# Nanobody design against an HPF/RaiA family protein

One glutamate stands out on this target, an HPF/RaiA family ribosome-associated protein from a Gemmatimonadota bacterium: three consecutive residues of the starting nanobody hydrogen-bond to it. All structures and outcomes here are computed with a structural model, so they are plausible predictions that no experiment has checked.

Target sequence: MIPTRITAHGCEISSTVRTQAEGLAQRWPRFDPAVMEVSFVFGMEGRDHTSEAIVSRRRRQAVVASGQGPDFRVALDDLDCHMRRILRKDRQKRKDYRNS

Starting nanobody: DVQLVESGGGLVNPGGSLRLSCAASGRTISSDSMGWFRQAPGKEREFVVAITWGGITSDAVSLEGRFTISRDNAKNTVYLQINSLRPEDTAVYYCASVRRRGAYPFGDEDNYDYWGQGTLVTVSS

Predicted complex (target, then binder):
């Protein structure tokens, strides 16, 4: 199981939102098996609900993604979309080593 | 858009500690991810540590946790605490920023849009 940490800044999150976040963290290794740990931060920017995640990886640099929306469920869906895309793409980029 | 100015570099003895500052001007950086990079003489610039706009930090694994980033949004400033300094830490240290966006690799310098001019840290041998 992927260790998952959840923090809220100036807001409260429901058990449903917490469960959704934990579920995302357990599914993200499907896109990059190097995933070791996930941290989420929830917050508010004006009326927008924000979510952010950083994903720690074995022997690879971390990936950060964010999402926002009219509630935290939508913010997490937005975040998930960005995270899945970058996990697939960044894995391929790292394997292709470029000459400096 | 934003200007970043590093300060606090200088000559230190091995085993010592140093705190670098990165002052931002032109706009607030509260919605930016901020990173520290360094370049030793004759080497490529490398990632040291970064902090997200949400306050999550991540550092280069090879640096063994000796580098700690912090931010003070009220002062529009980011700090780098360097502990247990070694001669190999001798480098020019750069502060960099990127505005919040969808997703990116955290330690990849190509993702940072704004850069300071750097501050030199020299660790005597």
């Amino acid at each position: 199981m992927i260790p998952t940490r959840i923090t809220a800044h100036g807001c409260e999150i429901s058990s449903t939102v917490r469960t959704q976040a934990e579920g995302l963290a357990q599914r993200w290794p499907r896109f990059d098996p190097a995933v070791m740990e996930v941290s989420f931060v929830f917050g508010m920017e004006g009326r927008d609900h924000t979510s952010e995640a950083i994903v720690s990886r074995r022997r690879r640099q971390a990936v950060v993604a964010s999402g926002q929306g009219p509630d935290f469920r939508v913010a997490l869906d937005d975040l998930d979309c960005h995270m899945r895309r970058i996990l697939r793409k960044d894995r391929q980029k790292r394997k292709d080593y470029r000459n400096s | 858009d934003v200007q970043l100015v590093e300060s606090g570099g200088g000559l230190v003895n091995p085993g010592g500690s140093l705190r670098l500052s990165c002052a931002a001007s032109g706009r607030t950086i509260s919605s930016d991810s901020m990173g520290w990079f360094r370049q030793a003489p004759g080497k490529e610039r490398e990632f040291v540590v970064a902090i997200t706009w949400g306050g999550i930090t991540s550092d280069a694994v090879s640096l063994e946790g000796r580098f700690t980033i912090s931010r003070d949004n009220a002062k529009n400033t980011v700090y780098l605490q360097i502990n247990s300094l070694r001669p190999e830490d001798t480098a020019v240290y750069y502060c960099a920023s990127v505005r919040r966006r969808g997703a990116y690799p955290f330690g990849d310098e190509d993702n940072y849009d704004y850069w300071g001019q750097g501050t030199l840290v020299t660790v005597s041998s």

Numbering is sequential along each chain, with no antibody scheme, and residues belong to the binder unless marked as the target's. Initially, Thr52, Trp53 and Gly54 of CDR2 surround that glutamate, target Glu52. CDR3 pairs its backbone with target Ala62, Val64 and Ser66 and leans on the helix carrying target His82, Ile86 and Asp90. Each variant is built on and compared with the reference, the best design so far.

## 1. Asn111→Gly

Asn111→Gly leaves predicted binding unchanged. Neither residue holds a contact with the target from this CDR3 position. A hydrogen bond appears between Ser31 and target Glu45, but the starting design remains the reference.

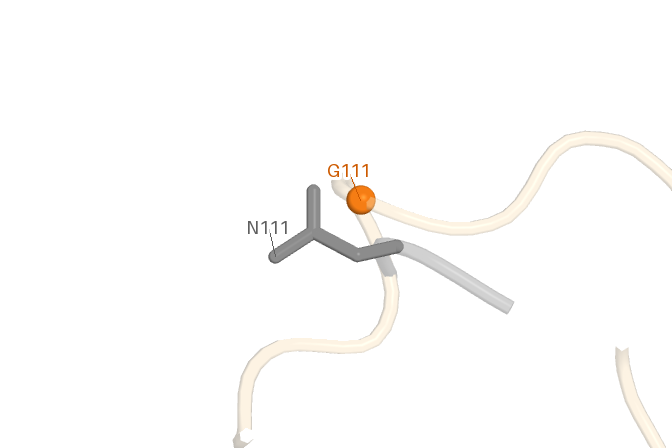
Asn111→Gly, with the old side chain gray and the new orange; target residues, blue in close-ups, are too distant to appear. Throughout, dashed lines are the polar contacts of just the one model drawn; the text follows the consensus of the predictions, so the two can differ.

## 2. Asp108→Asn

Asp108→Asn ranks level with the reference and is not kept. Both side chains only graze target Gln61, so this CDR3 charge seems to matter little at this stage.

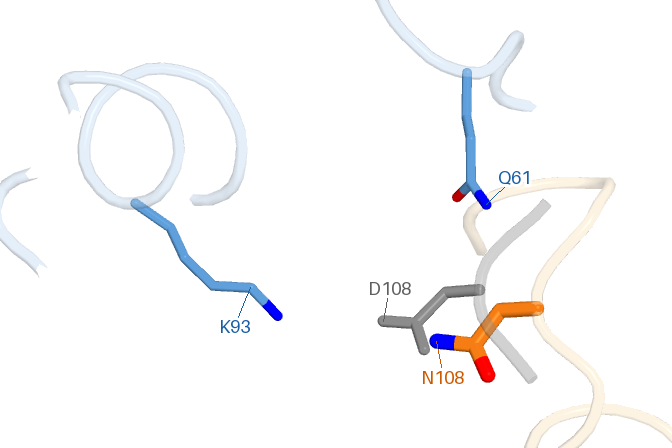
Asp108→Asn with target Gln61 and Lys93.

## 3. Gly55→Lys

With Gly55→Lys, predicted binding is unchanged and the reference stands. The CDR2 glycine brushes target Glu52, but lysine, despite its complementary charge, finds no lasting partner.

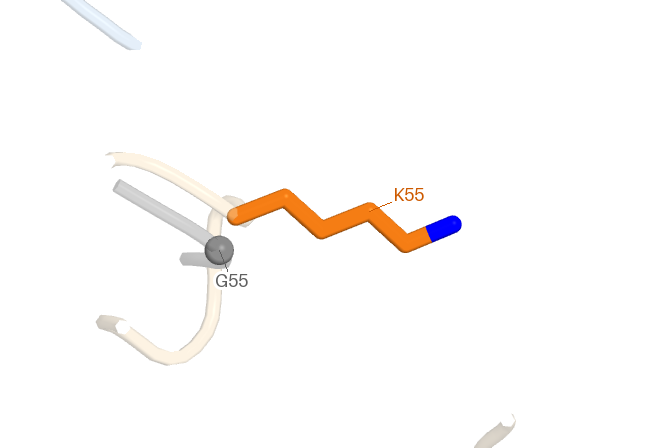
Gly55→Lys, with no target residue near enough to draw.

## 4. Pro105→Asn

Pro105→Asn improves predicted binding and becomes the reference. Proline in CDR3 rests against target Ile86 and Asp90, whereas asparagine lies against target Val63 and hydrogen-bonds to target Asp90. Offering that carboxylate a donor, which proline lacks, probably explains the gain. Elsewhere, Ser31 gains a hydrogen bond to target Glu45.

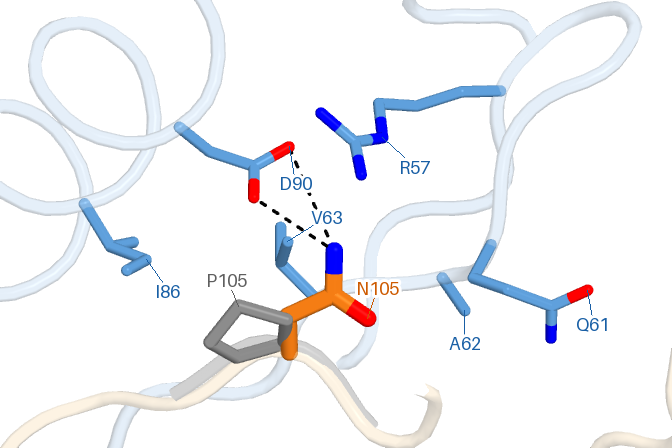
Pro105→Asn with target Val63, Ile86 and Asp90.

## 5. Gly54→His + Tyr104→Leu

Gly54→His + Tyr104→Leu ranks about the same, and neither is retained. Histidine reaches target Val41 and hydrogen-bonds to target Glu52, while Trp53 and Ile56 lose some packing. Leucine preserves tyrosine's backbone bond and packing with target Val64, suggesting that the ring is dispensable.

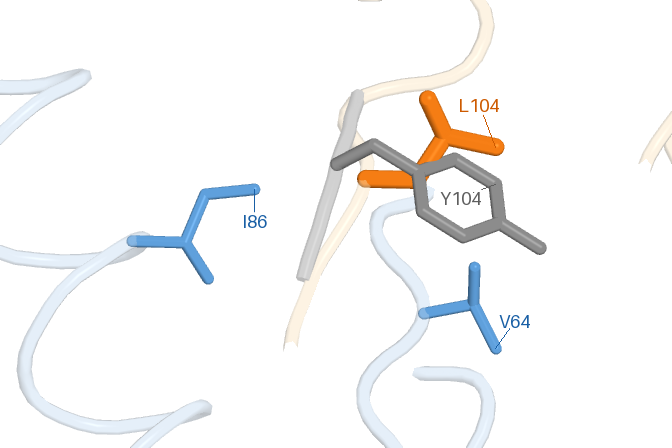
Tyr104→Leu with target Val64 and Ile86.

## 6. Gly54→His

On its own, Gly54→His leaves predicted binding unchanged, so the reference stays. Histidine again engages target Val41 and Glu52, which glycine only skims. However, Thr52 loses its hold on that glutamate, so one interaction may simply replace another.

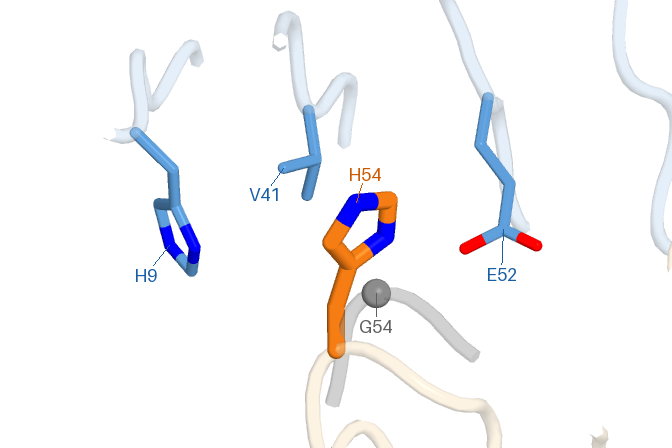
Gly54→His with target His9, Val41 and Glu52.

## 7. Gly54→Asp + Gly102→Phe + Ala103→Leu + Phe106→Met

Gly54→Asp + Gly102→Phe + Ala103→Leu + Phe106→Met ranks far lower and is discarded. The binder cannot be placed reliably, so its new contacts are unknown. Aspartate may repel target Glu52, and three changes in CDR3 may upset its fit along the target's strand and helix, but no single mutation can be blamed.

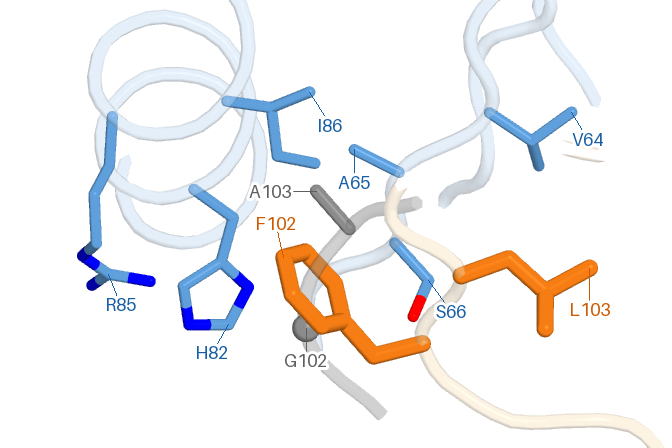
Gly102→Phe + Ala103→Leu with target Ala65, Ser66, His82 and Ile86.

## 8. Gly54→His + Ile56→Phe + Thr57→Ala + Gly102→Leu

With Gly54→His + Ile56→Phe + Thr57→Ala + Gly102→Leu, predicted binding is greatly improved, and all four enter the reference. Leu102 keeps glycine's backbone bond to target Ser66 and adds a side chain against target His82. Phe56 rests on target Ile54 alone, where isoleucine also meets target Ser39 and Val41. His54 engages target Val41 and Glu52, and Ala57 gives up a marginal contact.

Since His54 alone is neutral, nonpolar burial by Leu102 and Phe56 is a plausible cause, although their shares cannot be separated.

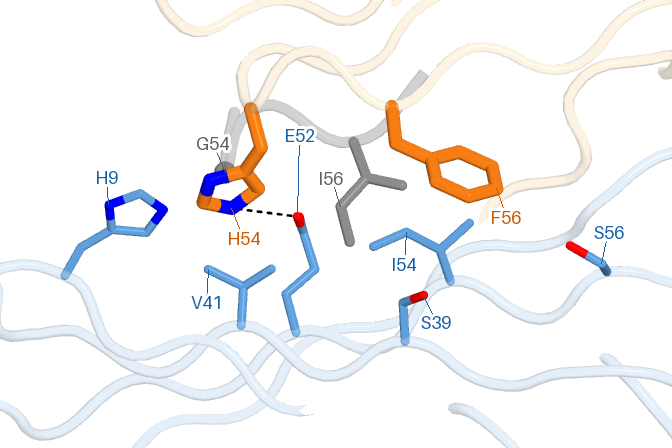
Ile56→Phe + Gly54→His with target Val41, Glu52 and Ile54.

## 9. Leu102→Tyr

Leu102→Tyr sharply reduces predicted binding, so leucine stays. Tyrosine retains both the backbone bond to target Ser66 and the contact with target His82, so these do not explain the drop. A rigid ring may fit less well between strand and helix.

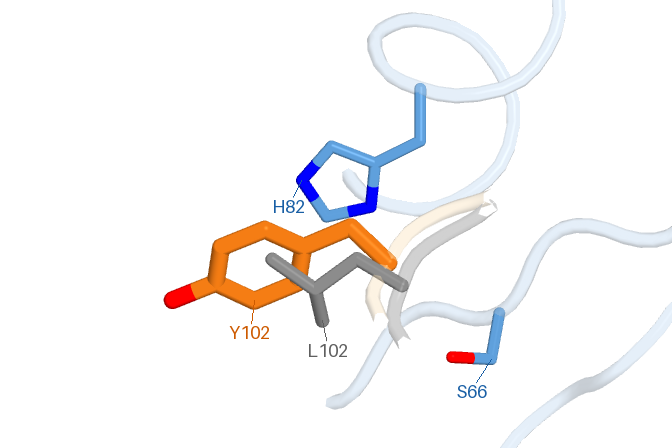
Leu102→Tyr with target Ser66 and His82.

## 10. Ser33→Leu

Ser33→Leu ranks lower and is dropped. Neither CDR1 residue steadily touches the target, and Trp53 and Arg100 even gain contacts with target Glu52. The contacts leave this loss unexplained.

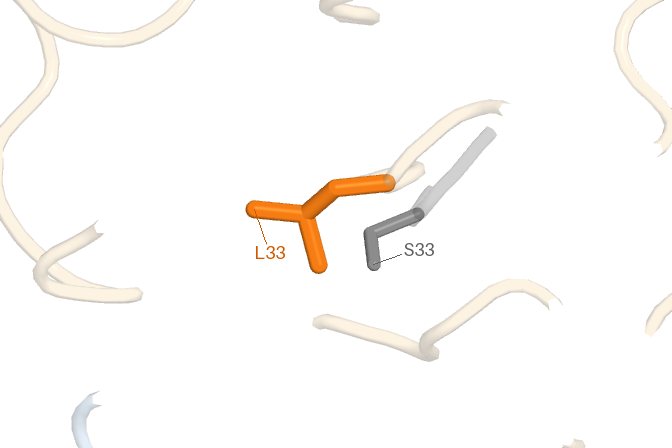
Ser33→Leu, with no target residue within drawing range.

## 11. Ser58→Glu

Ser58→Glu ranks higher and is carried forward. Serine scarcely reaches target Ala62, while the longer glutamate lies against it and hydrogen-bonds to its backbone, probably anchoring CDR2 to this target loop. A new salt bridge between Asp110 and target Lys93 may also contribute.

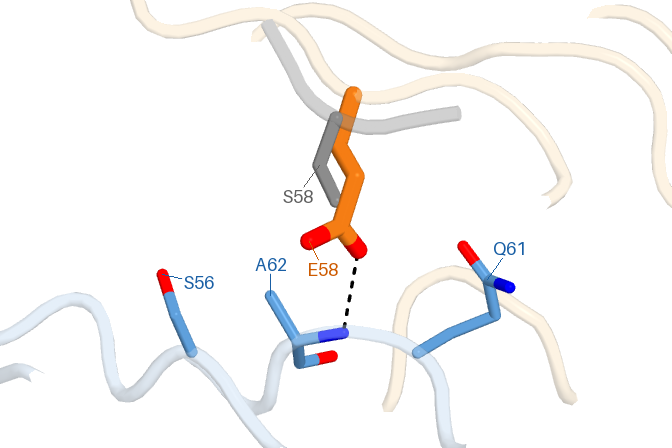
Ser58→Glu with target Ser56, Gln61 and Ala62.

## 12. Ile29→Val + Trp53→Arg

Ile29→Val + Trp53→Arg improves predicted binding, and both join the reference. Position 53 trades tryptophan's hydrogen bond to target Glu52 for a salt bridge with target Glu45, while position 29 in CDR1 stays off the interface. A positive charge beside this acidic patch is the likelier cause, though neither mutation is tested alone.

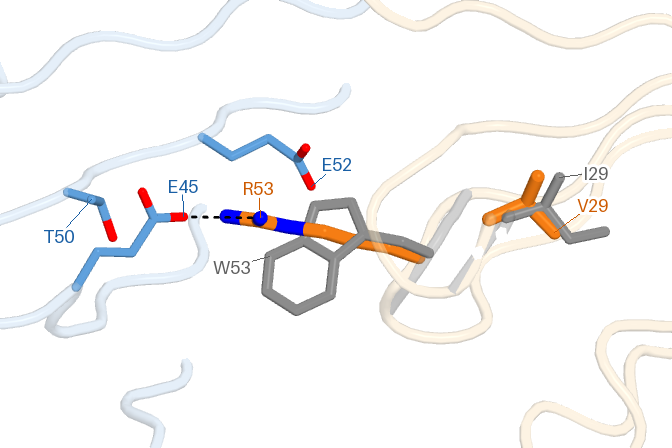
Trp53→Arg + Ile29→Val with target Glu45, Thr50 and Glu52.

## 13. Leu102→Met

After Leu102→Met, predicted binding is unchanged, and the reference keeps leucine. Methionine maintains the backbone bond to target Ser66 and the contact with target His82, adding some packing against the serine. A flexible nonpolar chain appears to suit this spot as well as a branched one.

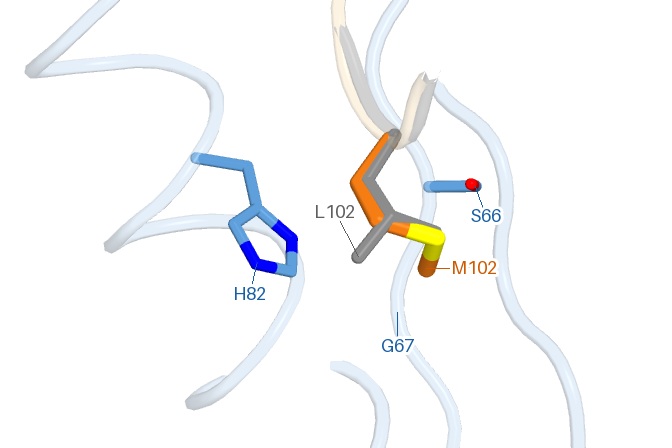
Leu102→Met with target Ser66, Gly67 and His82.

## 14. Glu58→Asn + Leu102→Tyr + Tyr104→Leu + Asp108→Ser

Glu58→Asn + Leu102→Tyr + Tyr104→Leu + Asp108→Ser ranks much lower and is set aside. Asn58 lacks glutamate's hydrogen bonds to target Gln61 and Ala62, and Leu104 keeps only the backbone bond to target Val64. Ser108 loses the salt bridge that aspartate by now makes with target Lys93. Tyr102 keeps its contacts, but is costly enough alone that it could account for much of the fall.

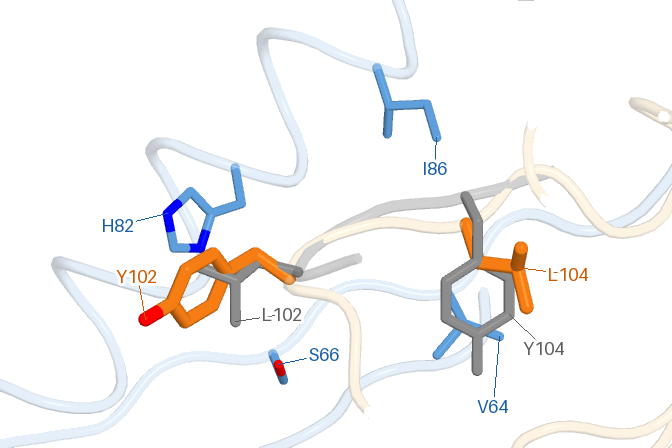
Leu102→Tyr + Tyr104→Leu with target Val64, Ser66, His82 and Ile86.

## 15. Ala103→Glu + Tyr104→Trp

Ala103→Glu + Tyr104→Trp leaves predicted binding unchanged and is not adopted. Glu103 keeps alanine's contacts with target Ala65, His82 and Ile86 and adds a salt bridge to target Arg85. Trp104 meets target Val64 as tyrosine does. The cost of shedding water from glutamate may offset its new charge pair.

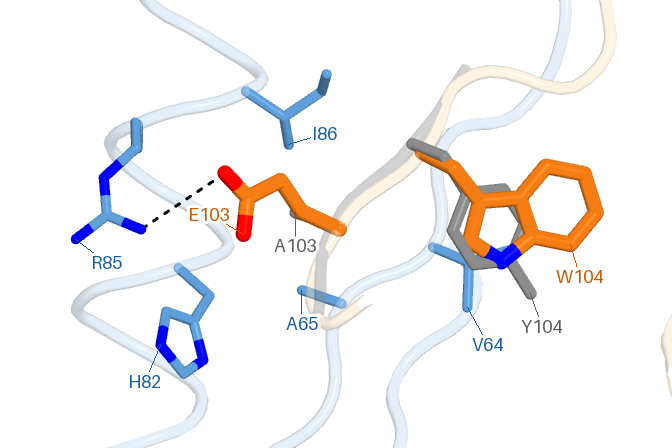
Ala103→Glu + Tyr104→Trp with target Val64, His82, Arg85 and Ile86.

## 16. Phe56→Trp + Glu58→Ile

With Phe56→Trp + Glu58→Ile, predicted binding is strongly reduced and the reference holds. Tryptophan stays on target Ile54 and extends to target Arg5. Isoleucine still touches target Ala62, but its side chain cannot form glutamate's hydrogen bonds, and Asp59 also loses its bond to target Gln61. Weaker anchoring to this loop, the larger ring, or both may be responsible.

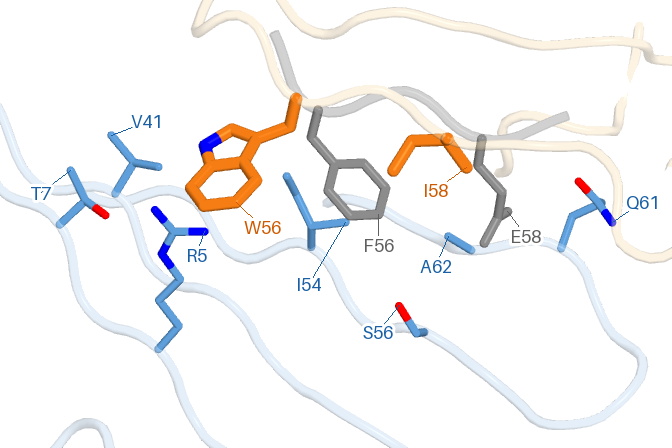
Phe56→Trp + Glu58→Ile with target Arg5, Ile54, Gln61 and Ala62.

## 17. Asp110→Ser

Asp110→Ser ranks alongside the reference and does not replace it. Serine gives up the salt bridge from CDR3 to target Lys93. That pair apparently adds little, perhaps because water competes for it or because Asp108 can pair with the same lysine.

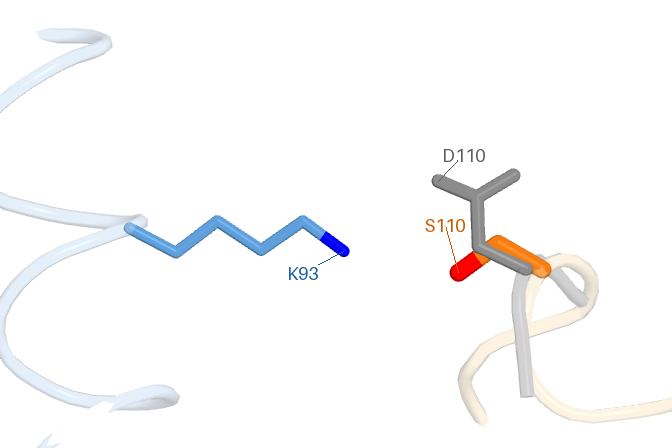
Asp110→Ser with target Lys93.

## 18. Phe56→Asn + Phe106→Leu

Phe56→Asn + Phe106→Leu greatly reduces predicted binding and is rejected. Leu106 preserves the backbone bond to target Ala62 and the contact with target Val64, and also reaches target Ile54. Asn56 still meets that isoleucine, but a small polar amide is probably a poor cover for it. Glu58 and Asp59 also lose their hydrogen bonds to the target loop, which could reflect either mutation.

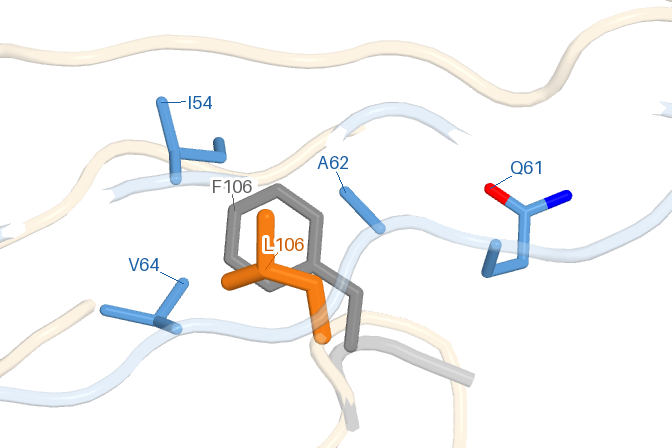
Phe106→Leu with target Ile54, Gln61, Ala62 and Val64.

## 19. Phe56→Leu

Phe56→Leu ranks lower, so phenylalanine stays. Leucine touches more of the target, adding its Val41, Glu52 and Ala53 to Ile54, yet Glu58 and Asp59 lose their bonds to target Gln61. The phenyl ring may hold CDR2 in a position that allows those bonds.

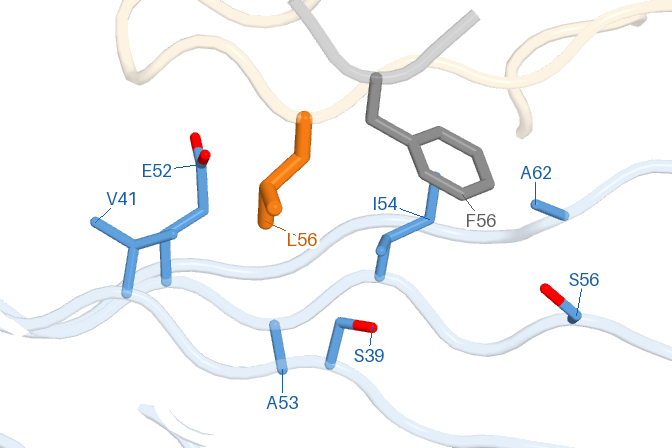
Phe56→Leu with target Val41, Glu52, Ala53 and Ile54.

## What the target wants from a binder

The best design is variant 12, which ranks far higher than the start and has a confidently predicted interface. It carries Ile29→Val + Trp53→Arg + Gly54→His + Ile56→Phe + Thr57→Ala + Ser58→Glu + Gly102→Leu + Pro105→Asn.

Final nanobody: DVQLVESGGGLVNPGGSLRLSCAASGRTVSSDSMGWFRQAPGKEREFVVAITRHGFAEDAVSLEGRFTISRDNAKNTVYLQINSLRPEDTAVYYCASVRRRLAYNFGDEDNYDYWGQGTLVTVSS

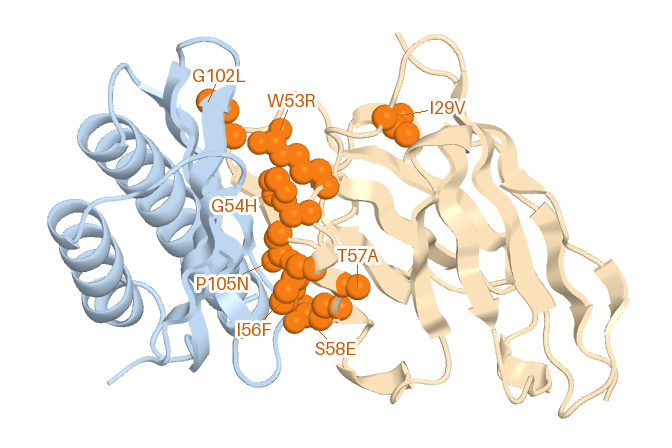
The final complex, with the target pale blue, the binder pale orange and side chains that differ from the start as orange spheres.

The predictions favor a CDR3 whose backbone at 102, 104 and 106 pairs with target Ser66, Val64 and Ala62. Along it, they prefer leucine or methionine at 102 against target His82, and a hydrogen-bond donor, asparagine, at 105 facing target Asp90. In CDR2 they favor phenylalanine at 56 over target Ile54, glutamate at 58 bonding to target Gln61 and Ala62, and probably arginine at 53 beside target Glu45.

Positions 103, 104 and 110 appear more permissive, and extra salt bridges to the target helix bring no clear predicted gain. The changes to avoid are tyrosine at 102, leucine at 33 or 56, and combinations that break CDR2's hydrogen bonds to the target loop at Gln61 and Ala62.